Biochemist: What surface of the target does the binder cover?

Structural biologist: A largely nonpolar patch on a gammaproteobacterial transcription-repair coupling factor, made of a helix, a short strand and nearby loops. The binder is a nanobody. All the structures and binding effects we discuss are computed predictions, with no laboratory measurement behind them.

Biochemist: The target sequence is: MEMLEQAVEALKEGKEPSLDDLLREQTEVELRIPALLPEDYIPDINTRLSLYKRIASVGNDGQLTELKVELIDRFGPLPDATKNLLEVSKIKLSAANIKVDKVEAHEKGGFIEFYPDADINPMYLVKLLQTEPQKYAMDGPTKIKFMQSLVDRRDRINFVHNLIERFAQNRAA

The starting nanobody is: QVQLQESGGGLVQAGGSLRLSCAASGSISDIFILTWYRQAPGKQREWVATMYSGYPNNYASSVEGRFTLSRDNAKNTVYLQMNSLKPEDTAVYYCNLKDSNGNYWGQGTQVTVSS

Predicted complex (target, then binder):
Amino acid sequence: MEMLEQAVEALKEGKEPSLDDLLREQTEVELRIPALLPEDYIPDINTRLSLYKRIASVGNDGQLTELKVELIDRFGPLPDATKNLLEVSKIKLSAANIKVDKVEAHEKGGFIEFYPDADINPMYLVKLLQTEPQKYAMDGPTKIKFMQSLVDRRDRINFVHNLIERFAQNRAA
Amino acid sequence: QVQLQESGGGLVQAGGSLRLSCAASGSISDIFILTWYRQAPGKQREWVATMYSGYPNNYASSVEGRFTLSRDNAKNTVYLQMNSLKPEDTAVYYCNLKDSNGNYWGQGTQVTVSS
């Protein structure tokens, strides 16, 4: 049986192709914030599970925006935890684009860890380390730590997203 | 285009030393990141040490104090001096170079430490 036929057979049996999802879900983002679809916003568990899968499967900002509009139309104004879920998803998209393996952030800082094959521009990285040594440090080959107060959750989200976008704009050729 | 060639691997008894070389051919930017990785059979690739232009060298805890990075600017070569070698250091050692032009890998050099 060819691999294509096996993948089609898995789908017909109600199984998802886990390999494709694993490839798309490689970037981990943990900001230590509530990021979920609350039960009092969407009571039906099957609906919540379906929506989690759809949010995890978006491939670009446009699809995420369409999902946001659908949520508001069907269930009303977004709870804060759902706004955060959508922002985390947006960060995941940006981070995956530059081959980030993991992002963590908390009240005192965090880190971005790249895959070894990521095209990090050494000039930009070295600039951060030399000009802001109290704010940035290396922990391993592709893990950059950031040290600053991120107690405010909005600031934490914005800081992480902005830093990822700066690395993207300064990517090696 | 940069091409990397690792050399200096071999068989050595525990407690011994080896010096690995990562030689770059072609033009390298003045600012770069050069990393040594290693991979034992059946295991995941493991970080060993990194040299950053204009920033202190960084080492995995398992090798800190035993391994030392150095550079010969004239030869466009980075060295990994490996002292007090242990059987656990047995692996293929790979060199990775990132500069403003790209991300380059060498083919690896085998290091075998016998007990």
């Amino acid at each position: 049986m060819e691999m294509l036929e096996q993948a089609v057979e898995a789908l017909k049996e109600g199984k998802e192709p886990s390999l494709d999802d694993l490839l798309r879900e490689q970037t981990e983002v943990e900001l230590r914030i509530p990021a979920l679809l609350p039960e009092d916003y969407i009571p039906d568990i099957n609906t919540r599970l379906s929506l989690y899968k759809r949010i995890a499967s978006v491939g670009n900002d446009g699809q995420l925006t369409e999902l946001k509009v659908e949520l508001i139309d069907r269930f009303g104004p977004l709870p804060d935890a759902t706004k955060n879920l959508l922002e985390v998803s947006k960060i995941k998209l940006s981070a995956a684009n530059i081959k980030v393996d993991k992002v963590e952030a908390h009240e005192k800082g965090g880190f971005i860890e790249f895959y070894p094959d990521a095209d990090i521009n050494p000039m930009y990285l070295v600039k951060l380390l030399q000009t802001e040594p109290q704010k940035y440090a290396m922990d391993g080959p592709t893990k950059i730590k950031f040290m600053q107060s991120l107690v405010d959750r909005r600031d934490r989200i914005n800081f992480v997203h902005n830093l990822i976008e700066r690395f993207a704009q300064n990517r090696a050729a | 285009q940069v091409q990397l060639q690792e050399s200096g691997g071999g068989l050595v008894q525990a407690g011994g030393s080896l010096r690995l070389s990562c030689a770059a051919s072609g033009s390298i930017s003045d600012i770069f990141i050069l990393t040594w990785y290693r991979q034992a059979p059946g295991k995941q690739r493991e970080w060993v040490a990194t040299m950053y232009s204009g920033y202190p060298n960084n080492y995995a805890s398992s090798v800190e104090g035993r391994f030392t990075l150095s550079r010969d600017n004239a030869k466009n070569t980075v060295y990994l001096q490996m002292n007090s070698l242990k059987p656990e250091d047995t692996a293929v050692y790979y060199c990775n170079l990132k500069d403003s032009n790209g991300n380059y890998w060498g083919q690896g050099t085998q290091v075998t430490v016998s007990s």

How are they numbered?

Structural biologist: Sequentially along each chain, without an antibody numbering scheme. Substitutions are always in the nanobody, and any residue numbered 116 or higher belongs to the target.

Biochemist: The first round puts glutamine in place of Asn58, a CDR2 residue that only grazes Met138, Asp139 and Gly140. What happens?

Structural biologist: The modelled interaction gets stronger, so this becomes the running best. Gln58 hydrogen-bonds to the backbone of Met138 and Gly140 and rests against Met138. The extra methylene probably gives it the reach that asparagine lacks.

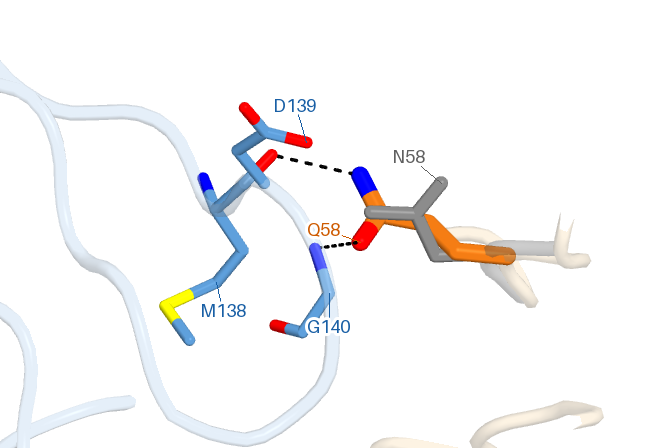
Glutamine (orange) in place of Asn58 (gray), with the target's Met138, Asp139 and Gly140 in blue. In every panel, a dashed line is a polar contact in that particular model; some don't hold up in repeat predictions, and the text doesn't count them.

Biochemist: Next is isoleucine in place of Ser53, also in CDR2, which has only slight contact with Val126.

Structural biologist: The modelled interaction stays about the same, and we keep serine. Isoleucine hardly reaches Val126 either, so its nonpolar bulk seems to go unused.

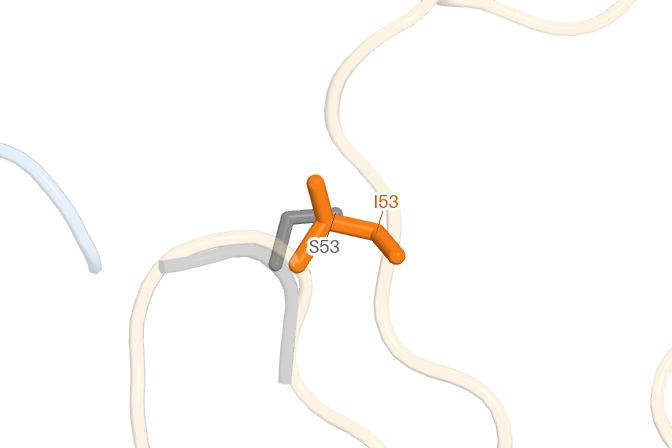
Isoleucine in place of Ser53, with no target residue near enough to draw.

Biochemist: What about asparagine in place of Gly54? That CDR2 glycine hydrogen-bonds to Gln130 through its backbone.

Structural biologist: Here the modelled interaction gets weaker. The bond survives, so the contacts don't explain the loss. The loop may prefer a backbone shape that glycine adopts most easily.

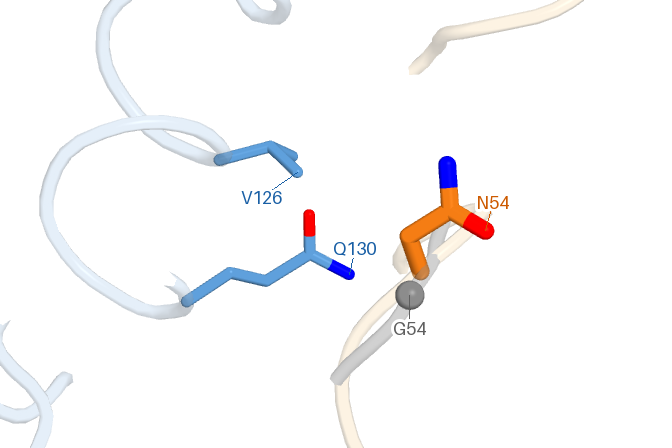
Asparagine in place of Gly54, beside the target's Val126 and Gln130.

Biochemist: Now two together: asparagine in place of Tyr52 and tyrosine in place of Asp99. Tyr52, in CDR2, lies against Met138 and hydrogen-bonds to the Gly140 backbone. Asp99, in CDR3, skims Pro122 and Ala172.

Structural biologist: The modelled interaction gets much weaker, and the nanobody cannot be placed with confidence. Losing nonpolar bulk at 52 could be responsible, but so could adding a ring at 99.

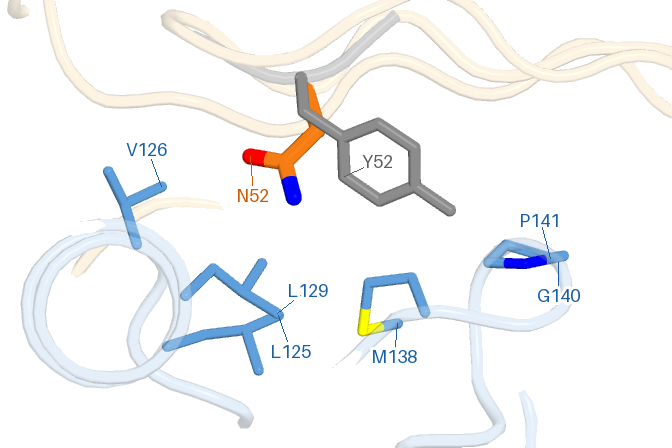
Asparagine in place of Tyr52, overlaid on the earlier pose, with the target's Leu125, Val126, Leu129 and Met138.

Biochemist: And arginine in place of Asn103, the CDR3 residue that hydrogen-bonds to the backbone of Pro116 and Asp117?

Structural biologist: That makes the modelled interaction much weaker. Arginine keeps the Asp117 bond and forms a salt bridge with Asp119, but it comes close to the target's Lys99, another positive charge. The nanobody's Ser100 also loses its backbone bond to Ala173. Repulsion and a disturbed loop plausibly outweigh the salt bridge.

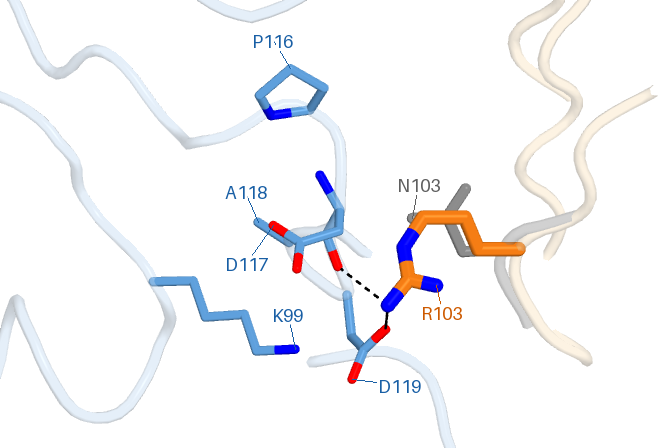
Arginine in place of Asn103, near the target's Lys99, Asp117 and Asp119.

Biochemist: Back in CDR2, Tyr55 presses against Leu129 and Met138 and hydrogen-bonds to the Met138 backbone. How does lysine in place of Tyr55 fare?

Structural biologist: The modelled interaction gets far weaker, with no reliable binding geometry. Tyrosine offers both a flat nonpolar face and a hydroxyl, and a flexible, charged chain is probably a poor stand-in between those greasy side chains.

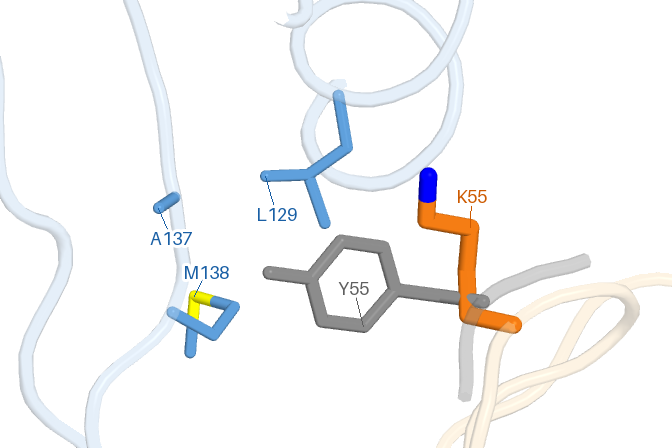
Lysine in place of Tyr55, with the target's Leu129, Ala137 and Met138.

Biochemist: Then comes arginine in place of Ser100, in CDR3, whose backbone hydrogen-bonds to that of Ala173.

Structural biologist: A much weaker modelled interaction results, and the nanobody's position is uncertain. Arginine could make the same backbone bond in principle, so I suspect its size or charge is unwelcome where the loop approaches so closely.

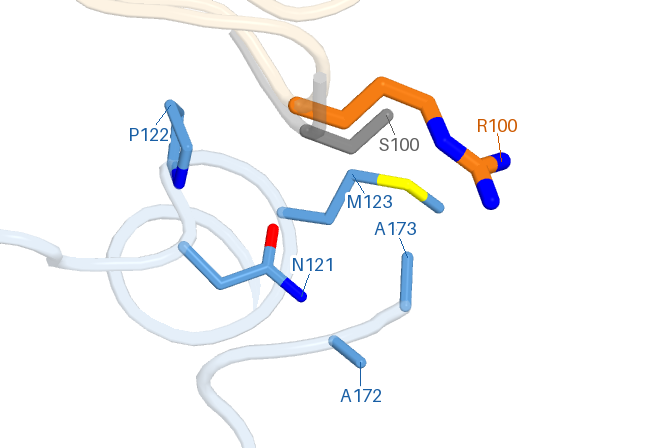
Arginine in place of Ser100, near the target's Asn121, Met123 and Ala173.

Biochemist: What of tyrosine in place of both Phe32 and Lys98? Phe32, in CDR1, just brushes Pro122, while Lys98, in CDR3, hydrogen-bonds to the backbone of Pro116 and Ala118.

Structural biologist: The modelled interaction becomes far weaker, without a trustworthy arrangement to inspect. Lysine's ammonium group can serve several backbone carbonyls at once, which tyrosine would struggle to copy, but this pair doesn't separate the two substitutions.

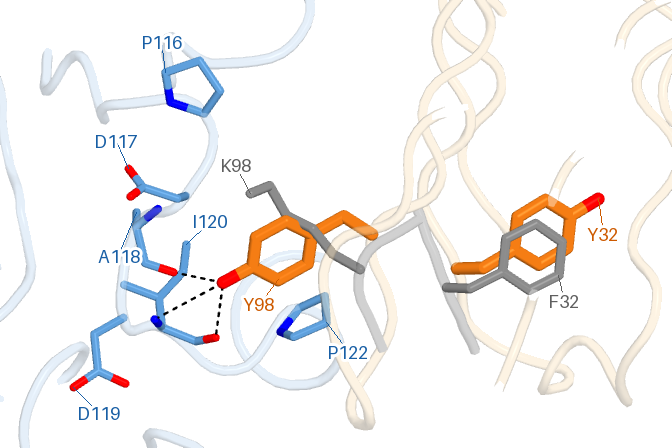
Tyrosine in place of Lys98 and Phe32, with the target's Pro116, Ala118, Ile120 and Pro122.

Biochemist: This round has aspartate in place of Gly54, the residue whose backbone bonds to Gln130.

Structural biologist: It gives a weaker modelled interaction, with that bond intact. Since neutral asparagine also loses ground, charge alone is an unlikely cause. Having a side chain here may itself be the difficulty.

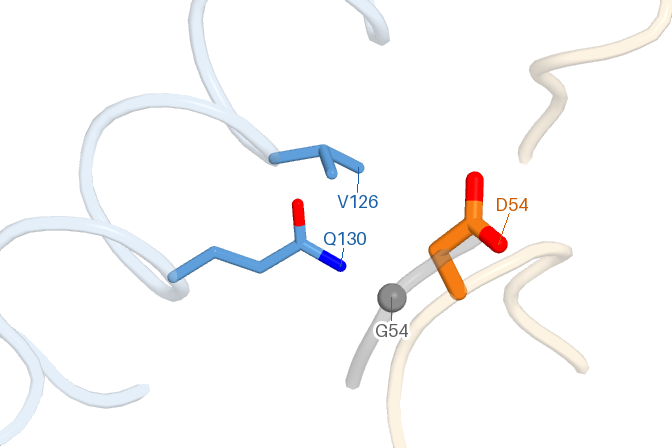
Aspartate in place of Gly54, beside the target's Val126 and Gln130.

Biochemist: Now asparagine in place of Gln58, with serine in place of Lys98. Gln58 bonds to the backbone of Met138 and Gly140, and Lys98 to that of Pro116 and Ala118.

Structural biologist: Together they make the modelled interaction much weaker. Asn58 keeps only the Met138 bond, and Ser98 makes neither of lysine's. The nanobody's Ile31 also loses Pro122, and Ser100 loses Ala173. Undoing the first round's gain probably accounts for some of the drop, and shortening residue 98 may add the rest.

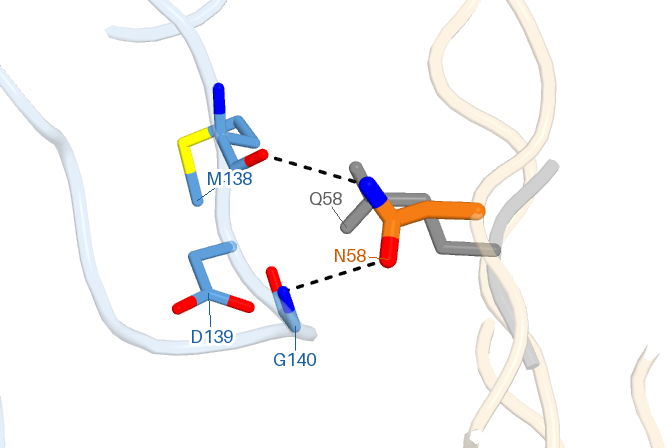
Asparagine in place of Gln58, with the target's Met138, Asp139 and Gly140.

Biochemist: And tryptophan in place of Lys98 on its own, at the site of those same two backbone bonds?

Structural biologist: The modelled interaction gets weaker. The ring settles against Ala118, Ile120 and Pro122, but both bonds disappear, as do the Ile31 contact with Pro122 and the Ser100 bond to Ala173. Nonpolar contact apparently cannot make up for lysine's anchoring of this target loop.

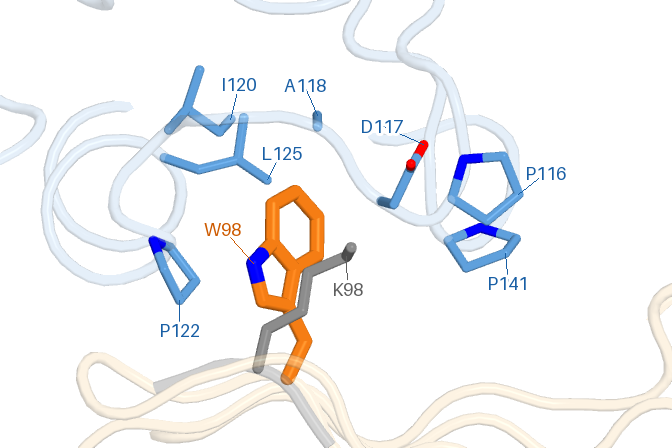
Tryptophan in place of Lys98, among the target's Pro116, Ala118, Ile120 and Pro122.

Biochemist: Next, tryptophan in place of Ser53 and phenylalanine in place of Asn101, in CDR3. The old residues only graze Val126 and Ala173, respectively.

Structural biologist: With this pair the modelled interaction is weaker. Trp53 does lie against Val126, and the nanobody's Ser100 gains a bond to Asn121, while Phe101 stays peripheral. Those contacts don't explain the decline, and neither ring can be singled out.

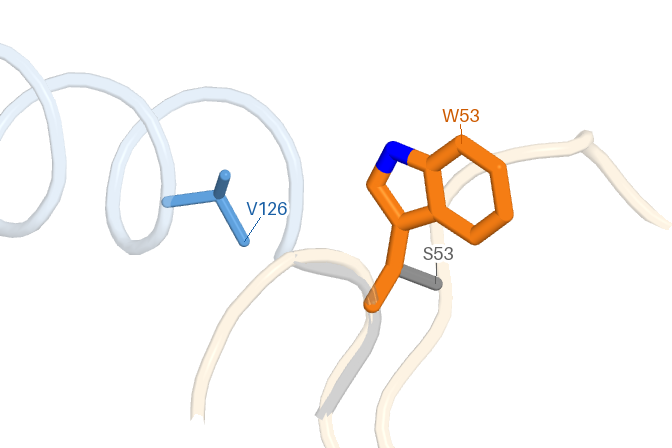
Tryptophan in place of Ser53, beside the target's Val126.

Biochemist: What does leucine in place of Tyr52 do? The tyrosine contacts Met138 and bonds to the Gly140 backbone.

Structural biologist: The modelled interaction gets stronger, and Leu52 joins Gln58 in the running best. Leucine touches Leu125 and Val126 on the helix as well as Met138. Tyrosine's hydrogen bond is gone, as is the one from Gln58 to Met138, so a better fit to this nonpolar patch seems to be worth more.

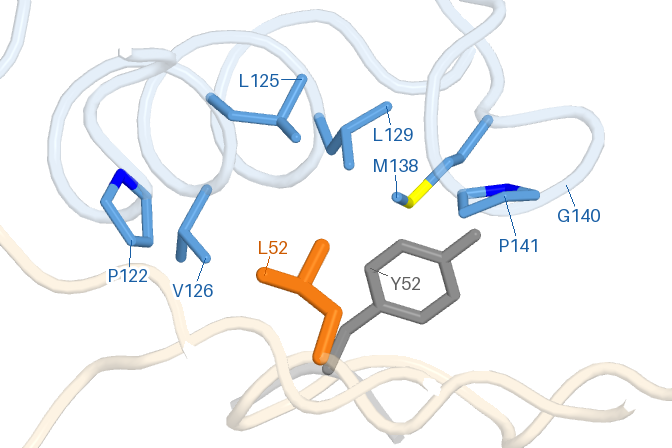
Leucine in place of Tyr52, with the target's Leu125, Val126, Met138 and Gly140.

Biochemist: And leucine in place of Asp99, which lies just within reach of Ile120, Pro122 and Ala172?

Structural biologist: We get a stronger modelled interaction and carry Leu99 forward. Its contacts are as faint as aspartate's, though the nanobody's framework Tyr37 now meets Pro116. Removing a charge beside nonpolar residues may help, but the contacts give no clear explanation.

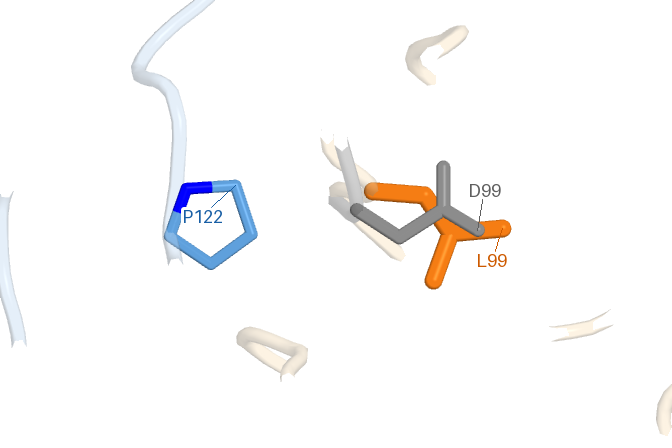
Leucine in place of Asp99, near the target's Pro122.

Biochemist: Now tyrosine in place of Leu52, with isoleucine in place of Ser53. Leu52 sits against Leu125, Val126 and Met138, and Ser53 skims Val126.

Structural biologist: The modelled interaction gets weaker. Tyrosine regains its Gly140 bond but gives up the helix contacts, and the nanobody's Thr50 loses Pro141. Ile53 remains marginal and made little difference earlier, so position 52 is the likelier cause.

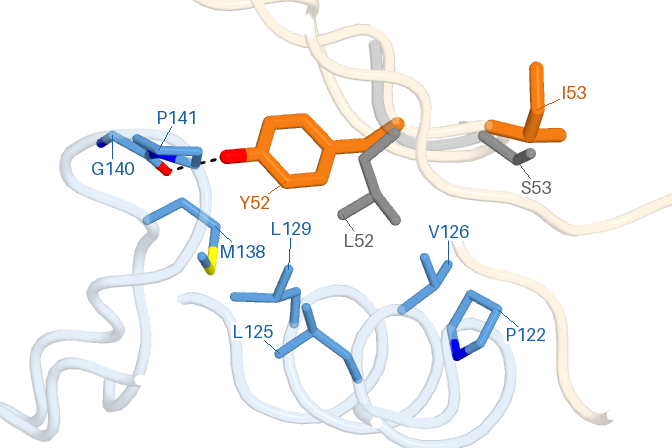
Tyrosine in place of Leu52 and isoleucine in place of Ser53, with the target's Leu125, Val126, Met138 and Gly140.

Biochemist: What about isoleucine in place of Ser53 alone, now that the running best has both leucines? Serine still hardly meets Val126.

Structural biologist: The modelled interaction is essentially unchanged, so serine stays. Isoleucine again finds little to touch. Elsewhere, Ser100 gains a bond to Asn121 and Ile31 loses Val126. This supports attributing the previous decline to tyrosine.

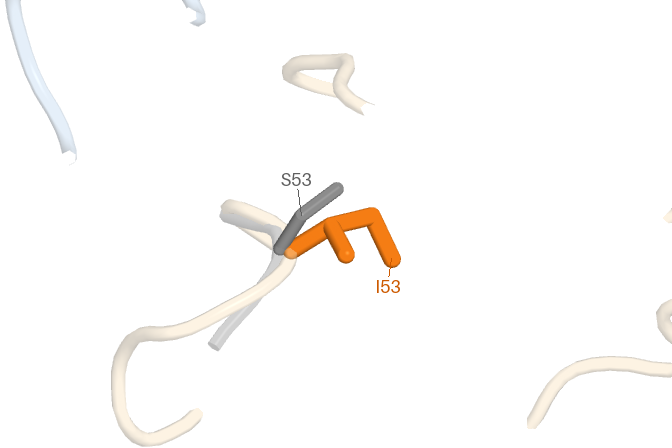
Isoleucine in place of Ser53, with no target residue within drawing distance.

Biochemist: Then valine in place of Thr50 and methionine in place of Gln58, both in CDR2. Thr50 rests on Pro141, while Gln58 contacts Met138 and bonds to the Gly140 backbone.

Structural biologist: The modelled interaction gets stronger, and both are kept. Val50 covers Gly140 and Pro141, and Met58 lies against Met138 and Gly140, although Leu52 loses its Met138 contact. Both substitutions trade a polar group for a nonpolar one of similar size, which probably suits this surface, but neither can take the credit alone.

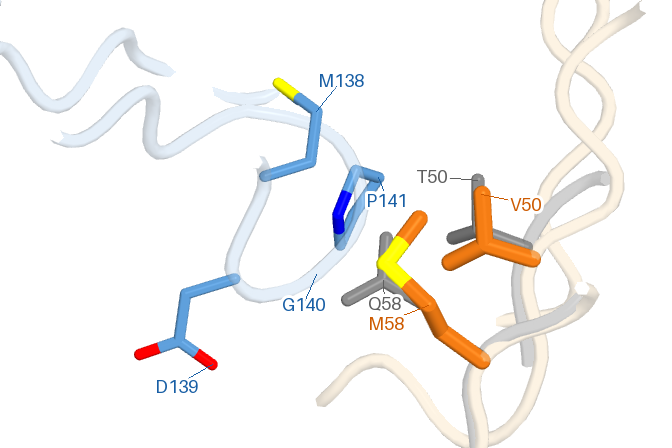
Methionine in place of Gln58 and valine in place of Thr50, with the target's Met138, Asp139, Gly140 and Pro141.

Biochemist: Which design is best overall?

Structural biologist: The one with Val50, Leu52, Met58 and Leu99. Its modelled interaction is much stronger than the starting nanobody's, and its interface is predicted with confidence.

Its sequence is: QVQLQESGGGLVQAGGSLRLSCAASGSISDIFILTWYRQAPGKQREWVAVMLSGYPNMYASSVEGRFTLSRDNAKNTVYLQMNSLKPEDTAVYYCNLKLSNGNYWGQGTQVTVSS

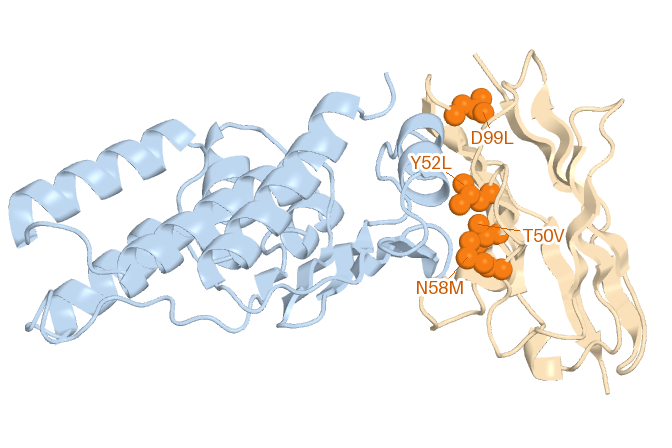
The final complex, with the target pale blue, the nanobody pale orange and the side chains that differ from the start as orange spheres.

Biochemist: So what does this target want from a binder?

Structural biologist: The predictions favor nonpolar cover for the helix and the stretch from Met138 to Pro141. That means Leu52 against Leu125 and Val126, and Val50 with Met58 around Gly140. Tyr55 supplies a ring for Leu129 and Met138, plus a backbone hydrogen bond. Ile31, Ile33, Thr35, Tyr37, Trp47 and Trp105 also contact the target, though none is varied here.

The target loop from Pro116 to Ala118 appears to want hydrogen-bond donors for its backbone, provided by Lys98 and Asn103. The predictions also favor glycine at 54, the small serine at 100 and leucine over aspartate at 99. They discourage arginine at 100 or 103, lysine at 55, and giving up Lys98 for bulk. Enlarging position 53 brings no predicted benefit in these rounds.